The starting design, an 85-residue minibinder, was modelled against the 3-deoxy-D-manno-octulosonate 8-phosphate phosphatase KdsC from the FCB group.

Target sequence: MVKFNENKFKKNAKNIKLIATDIDGVWTDAKMYYTAEGETIKAFSTYDGMAMHILEKHKIPVAIMTGESTEMVKRRAEKLKIKHLFLGEKEKLKRLKSLCQKLNISLEAVAYIGDDINDLDVLKSVGLTAMPKSSIILDQFDPDLITSRNGGDGAFREFVDTILKYR

Starting binder sequence: GVFYFKGEGIEVYVLMKSAKNLEVEFRENDDIFQFVVYRRRDDGSKKVLLILSKKKGGKPSDLKVSIANLSEDDEAELEAFLSSN

A model of the two together, with the target as the first chain:
Amino acid sequence: MVKFNENKFKKNAKNIKLIATDIDGVWTDAKMYYTAEGETIKAFSTYDGMAMHILEKHKIPVAIMTGESTEMVKRRAEKLKIKHLFLGEKEKLKRLKSLCQKLNISLEAVAYIGDDINDLDVLKSVGLTAMPKSSIILDQFDPDLITSRNGGDGAFREFVDTILKYR
Amino acid sequence: GVFYFKGEGIEVYVLMKSAKNLEVEFRENDDIFQFVVYRRRDDGSKKVLLILSKKKGGKPSDLKVSIANLSEDDEAELEAFLSSN
Repeated sequence: MVKFNENKFKKNAKNIKLIATDIDGVWTDAKMYYTAEGETIKAFSTYDGMAMHILEKHKIPVAIMTGESTEMVKRRAEKLKIKHLFLGEKEKLKRLKSLCQKLNISLEAVAYIGDDINDLDVLKSVGLTAMPKSSIILDQFDPDLITSRNGGDGAFREFVDTILKYR
Repeated sequence: GVFYFKGEGIEVYVLMKSAKNLEVEFRENDDIFQFVVYRRRDDGSKKVLLILSKKKGGKPSDLKVSIANLSEDDEAELEAFLSSN
């Protein structure tokens, strides 16, 4: 781990009831492959896929909030049985507050991993935070965890494993 | 449609306009792992559309993608096909 606030995890991990995440730069390496017809390929780590199986055992739901709207992310979410999928999302914090109201949980019960400027409002508002070490905005926010794995290489899995270790 | 491939620590989703004659071939040797996506032509030949390659034992982000964006060779092949029909 590049950075790890162990005391924050000891304090908050047992209270986490939702994990919310971006896709590009977290579940992927942020590379995008375009043709004249739009984005055509996304590649995901099996490490992050297994994190979903582990979270199912612990009954912790996952929400995806991404500014992109692609069929590939829909298919990934369907395969992983993710119920809270928000594509083309431009107001991530507003969306998260709405979801938390529906689930009757506070923002302090949310763990969030993001990697770019459009994640900052969420990162500043939730109970546990992470950024992959591959994030280009590490100088703009001090998360509770900077993962040793890059986006697309198991950063999401590392965050999940760390949360579960302190529950 | 969206096509799904899994291997060597990655899961890949590919969006293609058409599934007509679309096929996927898995290849490997001692060093690399590949998915080759191609379209079979009426004469039985293959037009390679995508090659996804990864070094064995490497990280998911080591994946390399070659997209056949109608290179000059691909355009010449298409022109020859159209000229013969």

The binder's second strand paired with a target strand, with backbone hydrogen bonds running from binder Gly9, Glu11, Tyr13 and Leu15 to target Thr46, Phe44, Lys42 and Thr40, respectively. On one side, binder side chains met the target's helical face from Glu71 to Lys79. Elsewhere they reached target Tyr33, Ile41 and Asp153. Every structure and every effect on binding described here was computed, and none was measured.

## Mutant 1: positions 6, 9 and 61

The changes were p.Lys6Pro, p.Gly9Ser and p.Ser61Asn. Lys6 had grazed target Thr46, Gly9 had bonded to it through the backbone, and Ser61 had hydrogen-bonded to target Asp153. The mutant ranked far worse than the starting design and could not be placed reliably. Proline may have distorted the first strand, though either loop change could have contributed.

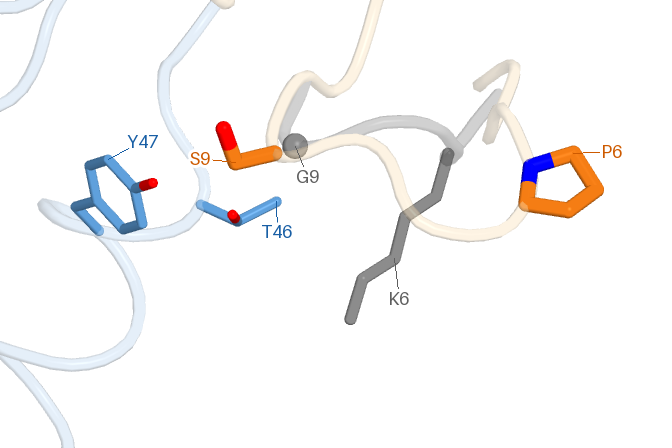
Changes p.Gly9Ser and p.Lys6Pro near target Thr46 and Tyr47, with old side chains gray, new ones orange and target residues blue. Here and below, any dashes link polar atoms that lie close in one sampled model; only those that persist from model to model count as bonds in the text.

## Mutant 2: positions 6 and 19

Here p.Lys6Gln replaced the residue brushing target Thr46, and p.Ala19Ser altered a loop residue with no stable target contact. The ranking was about level, so the incumbent stayed. Neither new residue engaged the target steadily, which probably explains the tolerance. Binder Val65 gained contact with target Ile41, while binder Pro60 lost target Tyr47.

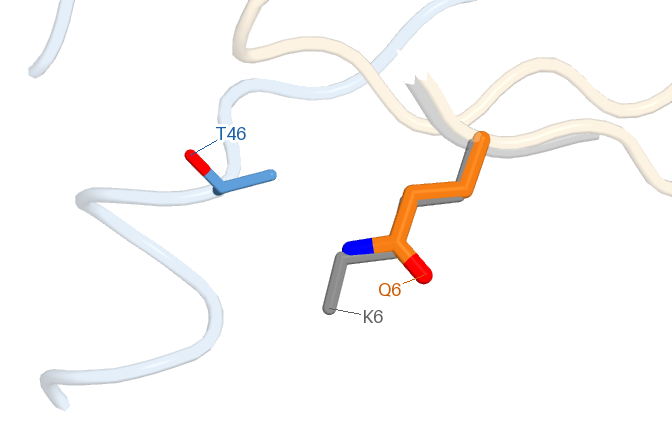
Change p.Lys6Gln near target Thr46.

## Mutant 3: positions 13 and 61

This mutant combined p.Tyr13Asp and p.Ser61Val. Tyr13 had lain against target Phe44, Met72, Arg75 and Arg76, and Ser61 had bonded to target Asp153. It was far inferior by the score, with no dependable pose. Aspartate offers none of the ring's broad packing surface and valine lacks serine's hydroxyl, so both were plausible causes.

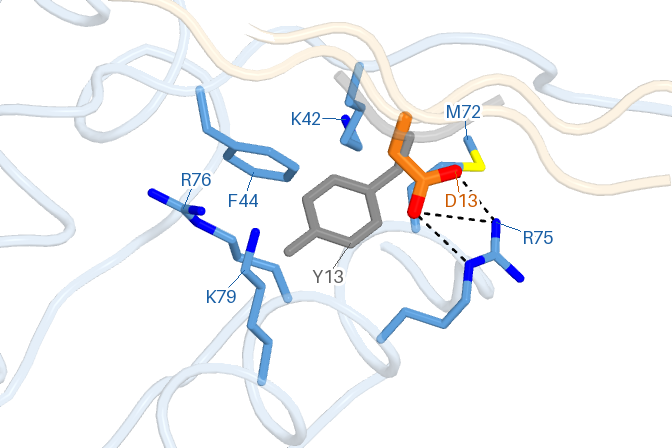
Change p.Tyr13Asp among target Phe44, Met72, Arg75 and Arg76.

## Mutant 4: positions 2, 10 and 11

Next came p.Val2Ser, p.Ile10Val and p.Glu11Val. Val2 had rested on target Glu71 and Arg75, Ile10 had skimmed target Phe44 and Thr46, and Glu11 had formed salt bridges with target Arg76 and Lys79. The mutant ranked much worse, and its placement was uncertain. Removing the acid opposite two positive charges was a likely cost, though it was not tested alone.

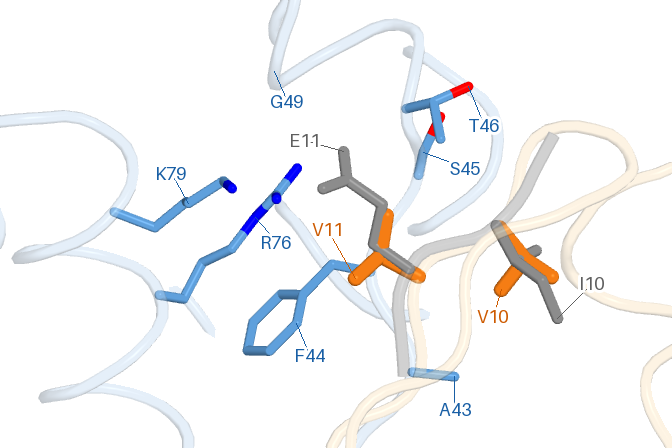
Changes p.Glu11Val and p.Ile10Val beside target Phe44, Thr46, Arg76 and Lys79.

## Mutant 5: positions 13, 27 and 59

In this mutant, p.Tyr13Trp enlarged the ring lying on target Phe44 and the helix, p.Arg27Asn altered a residue outside the interface, and p.Lys59Pro replaced one touching target Asp153. It ranked far below the incumbent, without a trustworthy pose. The indole may have fitted poorly, or proline may have bent the loop.

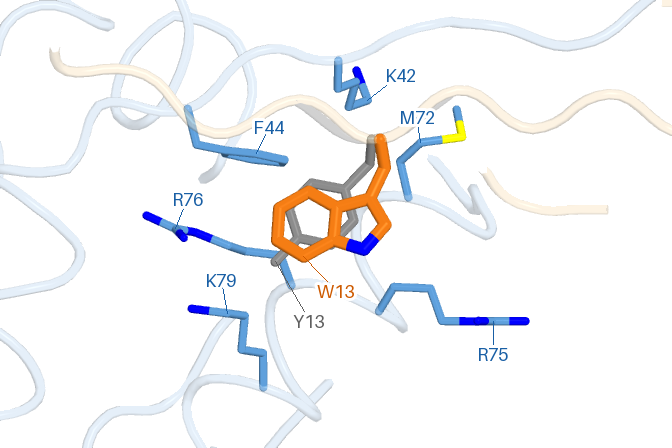
Change p.Tyr13Trp among target Phe44, Met72, Arg75 and Arg76.

## Mutant 6: positions 14, 15 and 61

The changes were p.Val14Ser, p.Leu15Thr and p.Ser61Asn. Val14 had contacted target Ile41, Leu15 target Thr40 and Met72, and Ser61 target Asp153. By the score the mutant was greatly inferior, and no clear arrangement emerged. Serine would be a poor partner for nonpolar Ile41, although p.Ser61Asn, shared with mutant 1, was also suspect.

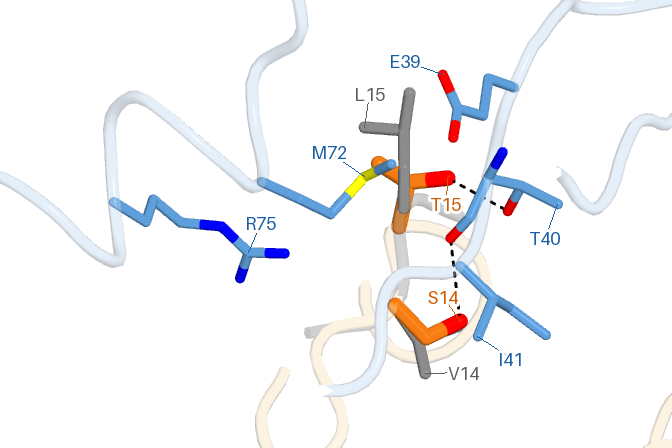
Changes p.Leu15Thr and p.Val14Ser near target Thr40, Ile41 and Met72.

## Mutant 7: positions 13 and 59

Here p.Tyr13Trp, at the ring between target Phe44 and the helix, was paired with p.Lys59Ala, beside target Asp153. The pair ranked worse and gave no reliable pose. Proline at 59 was thus not needed for a decline. Both tryptophan mutants also lacked Lys59, however, so ring size could not be separated from losing a positive charge near Asp153.

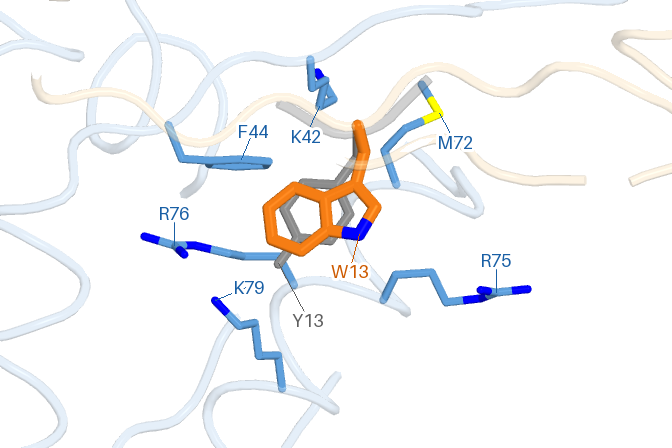
Change p.Tyr13Trp facing target Phe44, Met72, Arg75 and Arg76.

## Mutant 8: positions 11, 63 and 65

This mutant carried p.Glu11Ala, p.Leu63Ala and p.Val65Met. Glu11 had bridged target Arg76 and Lys79, Leu63 had just reached target Ala43, and Val65 had leaned on target Tyr33. It ranked far worse, with its position unresolved. Alanine cannot form salt bridges, and the other changes may have disturbed the binder's own packing.

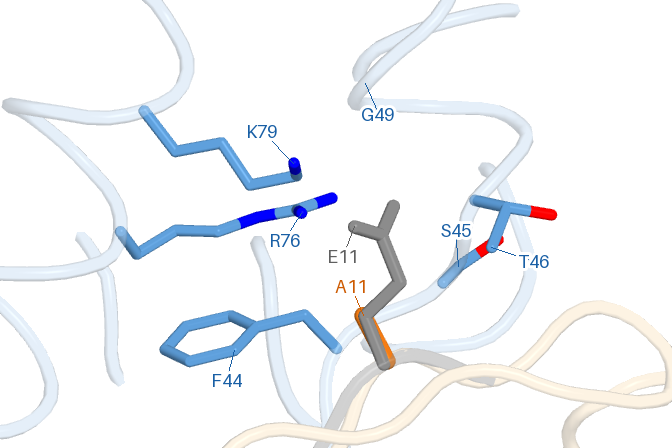
Change p.Glu11Ala near target Phe44, Thr46, Arg76 and Lys79.

## Mutant 9: positions 2, 63 and 69

The changes were p.Val2Ala, p.Leu63Phe and p.Asn69Ala. Val2 had met target Glu71 and Arg75, Leu63 had grazed target Ala43, and Asn69 had no regular partner on the target. The result was inferior by the score and lacked a convincing pose. Less nonpolar surface at 2 or crowding at 63 might have been responsible.

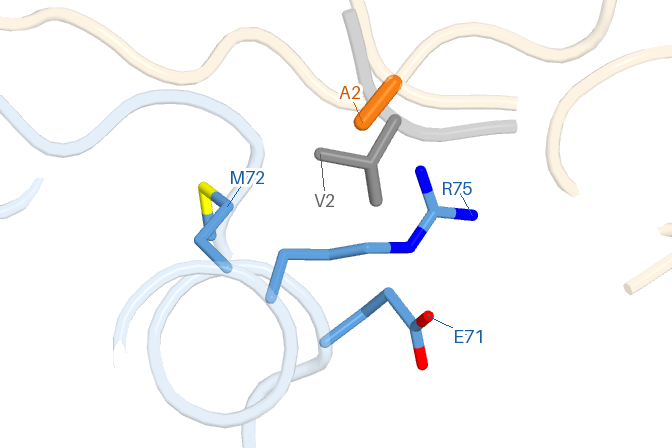
Change p.Val2Ala beside target Glu71, Met72 and Arg75.

## Mutant 10: positions 9, 16 and 41

Here p.Gly9Asn added a side chain to the loop residue bonded to target Thr46, while p.Met16Leu and p.Arg41Lys altered residues without steady target contacts. The mutant ranked better and became the incumbent, carrying all three changes forward.

Asn9 kept the backbone bonds to target Thr46, and it also packed against and hydrogen-bonded to target Tyr47. Leu16 only brushed target Glu37 and Thr40, and binder Lys41 stayed clear. Binder Ile10 gained packing on target Ala43 and binder Ser61 on target Asp29, while binder Ile67 left target Ile41. Asparagine suits many glycine-like turns and reaches farther than the serine tried earlier, making it a plausible, though unisolated, source of the gain.

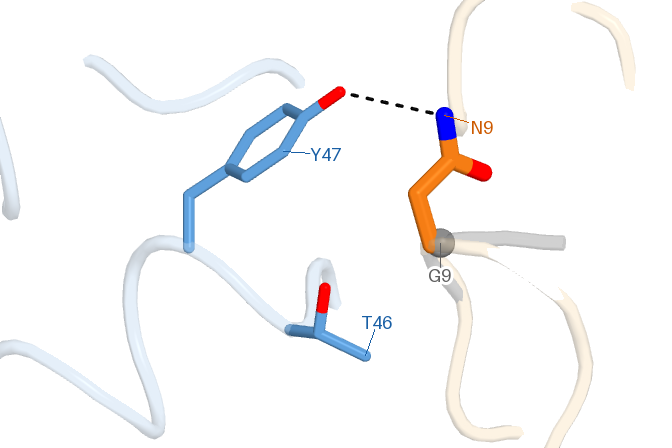
Change p.Gly9Asn beside target Thr46 and Tyr47.

## Mutant 11: positions 11, 13 and 15

The changes p.Glu11Ala, p.Tyr13Asn and p.Leu15Lys all fell on the pairing strand. The old side chains had reached target Arg76 and Lys79, Phe44 and the helix, and Thr40 and Met72, respectively. The mutant ranked far worse than the new incumbent and could not be docked with confidence. Backbone pairing alone was apparently insufficient once the salt bridges and ring were gone.

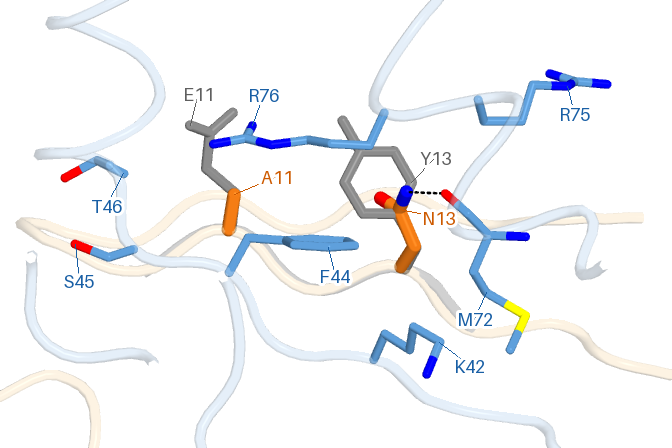
Changes p.Tyr13Asn and p.Glu11Ala near target Phe44, Met72, Arg75 and Arg76.

## Mutant 12: positions 10 and 50

This mutant joined p.Ile10Asn, at a residue resting on target Ala43, with p.Leu50Phe, at one lightly touching target Ile41. Its ranking was much worse, and its pose was doubtful. Asparagine favors strands less than isoleucine does, and phenylalanine may have been too bulky at 50.

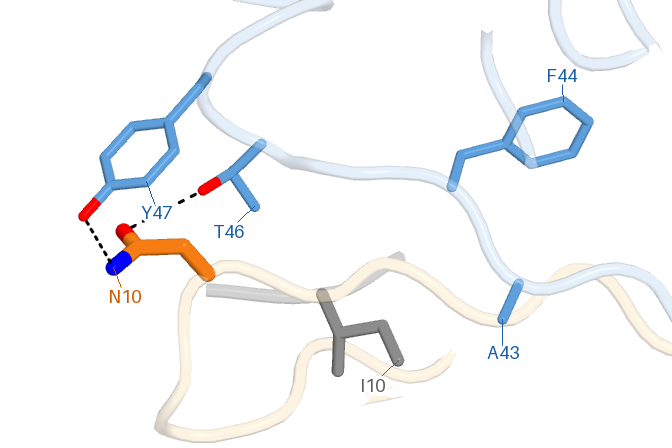
Change p.Ile10Asn near target Ala43, Phe44 and Thr46.

## Mutant 13: positions 4, 8 and 67

The changes were p.Tyr4Phe, p.Glu8Gln and p.Ile67Met. In the incumbent, Tyr4 lay on target Lys79, Glu8 skimmed target Thr46, and Ile67 touched target Thr35. The mutant proved far inferior by the score, with no secure placement. A hydroxyl, a charge and a branched side chain were lost together, but the old contacts did not explain so large a drop.

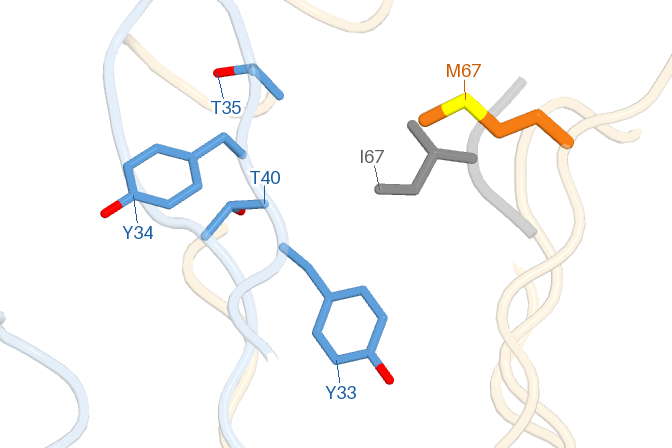
Change p.Ile67Met near target Tyr33, Tyr34 and Thr35.

## Mutant 14: positions 15 and 50

Here p.Leu15Asp was combined with p.Leu50Val. Leu15 had bonded through its backbone to target Thr40 and packed on Thr40 and Met72, while Leu50 had grazed target Ile41. The mutant was superior by the score, and both changes passed into the incumbent.

Asp15 retained the backbone bonds and the contact with target Met72, but no longer packed on Thr40. Val50 still only grazed target Ile41, and binder Ile67 regained its packing there. The smaller, strand-favoring valine may have let that patch settle. Aspartate formed no salt bridge, and its contacts offered no explanation for the gain.

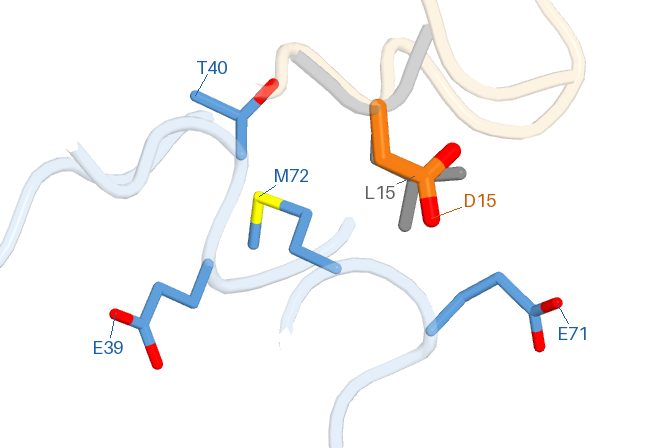
Change p.Leu15Asp near target Glu39, Thr40, Glu71 and Met72.

## Mutant 15: positions 10, 14 and 15

The changes were p.Ile10Pro, p.Val14Ala and p.Asp15Ser. Ile10 now only brushed target Phe44 and Thr46, Val14 sat on target Ile41, and Asp15 met target Thr40 and Met72. The mutant ranked far worse and yielded no credible pose. Proline lacks a backbone NH and may have disrupted the pairing strand, while alanine would cover less of Ile41.

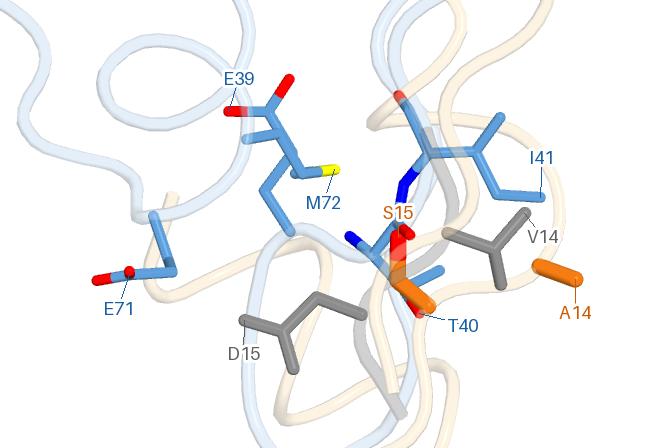
Changes p.Asp15Ser and p.Val14Ala, laid onto the earlier design's pose, near target Thr40, Ile41 and Met72.

## The resulting design

Mutant 14 was the best overall, carrying p.Gly9Asn, p.Leu15Asp, p.Met16Leu, p.Arg41Lys and p.Leu50Val. It ranked far better than the start, and its interface was predicted with confidence.

Final binder sequence: GVFYFKGENIEVYVDLKSAKNLEVEFRENDDIFQFVVYRRKDDGSKKVLVILSKKKGGKPSDLKVSIANLSEDDEAELEAFLSSN

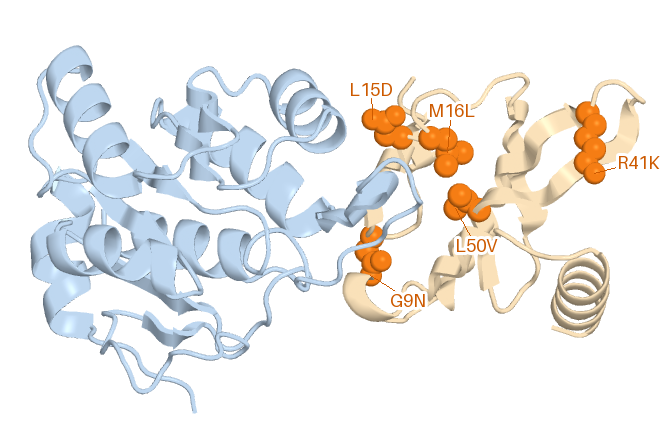
The final complex, with the target pale blue, the binder pale orange and side chains differing from the start as orange spheres.

## What the target wanted

The predictions favored a binder strand paired along target Thr40 to Thr46, with an acid at binder 11 facing target Arg76 and Lys79, and tyrosine at 13 spanning target Phe44, Met72, Arg75 and Arg76. Asparagine at 9 extended the interface to target Tyr47. Position 15 kept its backbone bonds with either leucine or aspartate.

Around this strand, the favored design used nonpolar Val12, Val14, Leu52, Val65 and Ile67 to cover target Ala43, Ile41 and Tyr33. Binder Val2 and Tyr4 met the helix, Lys17 and Ser18 met target Glu37, and Lys59, Pro60 and Ser61 met target Asp153, with the serine supplying hydrogen bonds.

The predictions argued against prolines in the first two strands, extra bulk at binder 50, shrinking Val2 or Val14, and replacing Glu11, Tyr13, Lys59 or Ser61. Because every mutant combined several changes, each of these preferences remained an inference.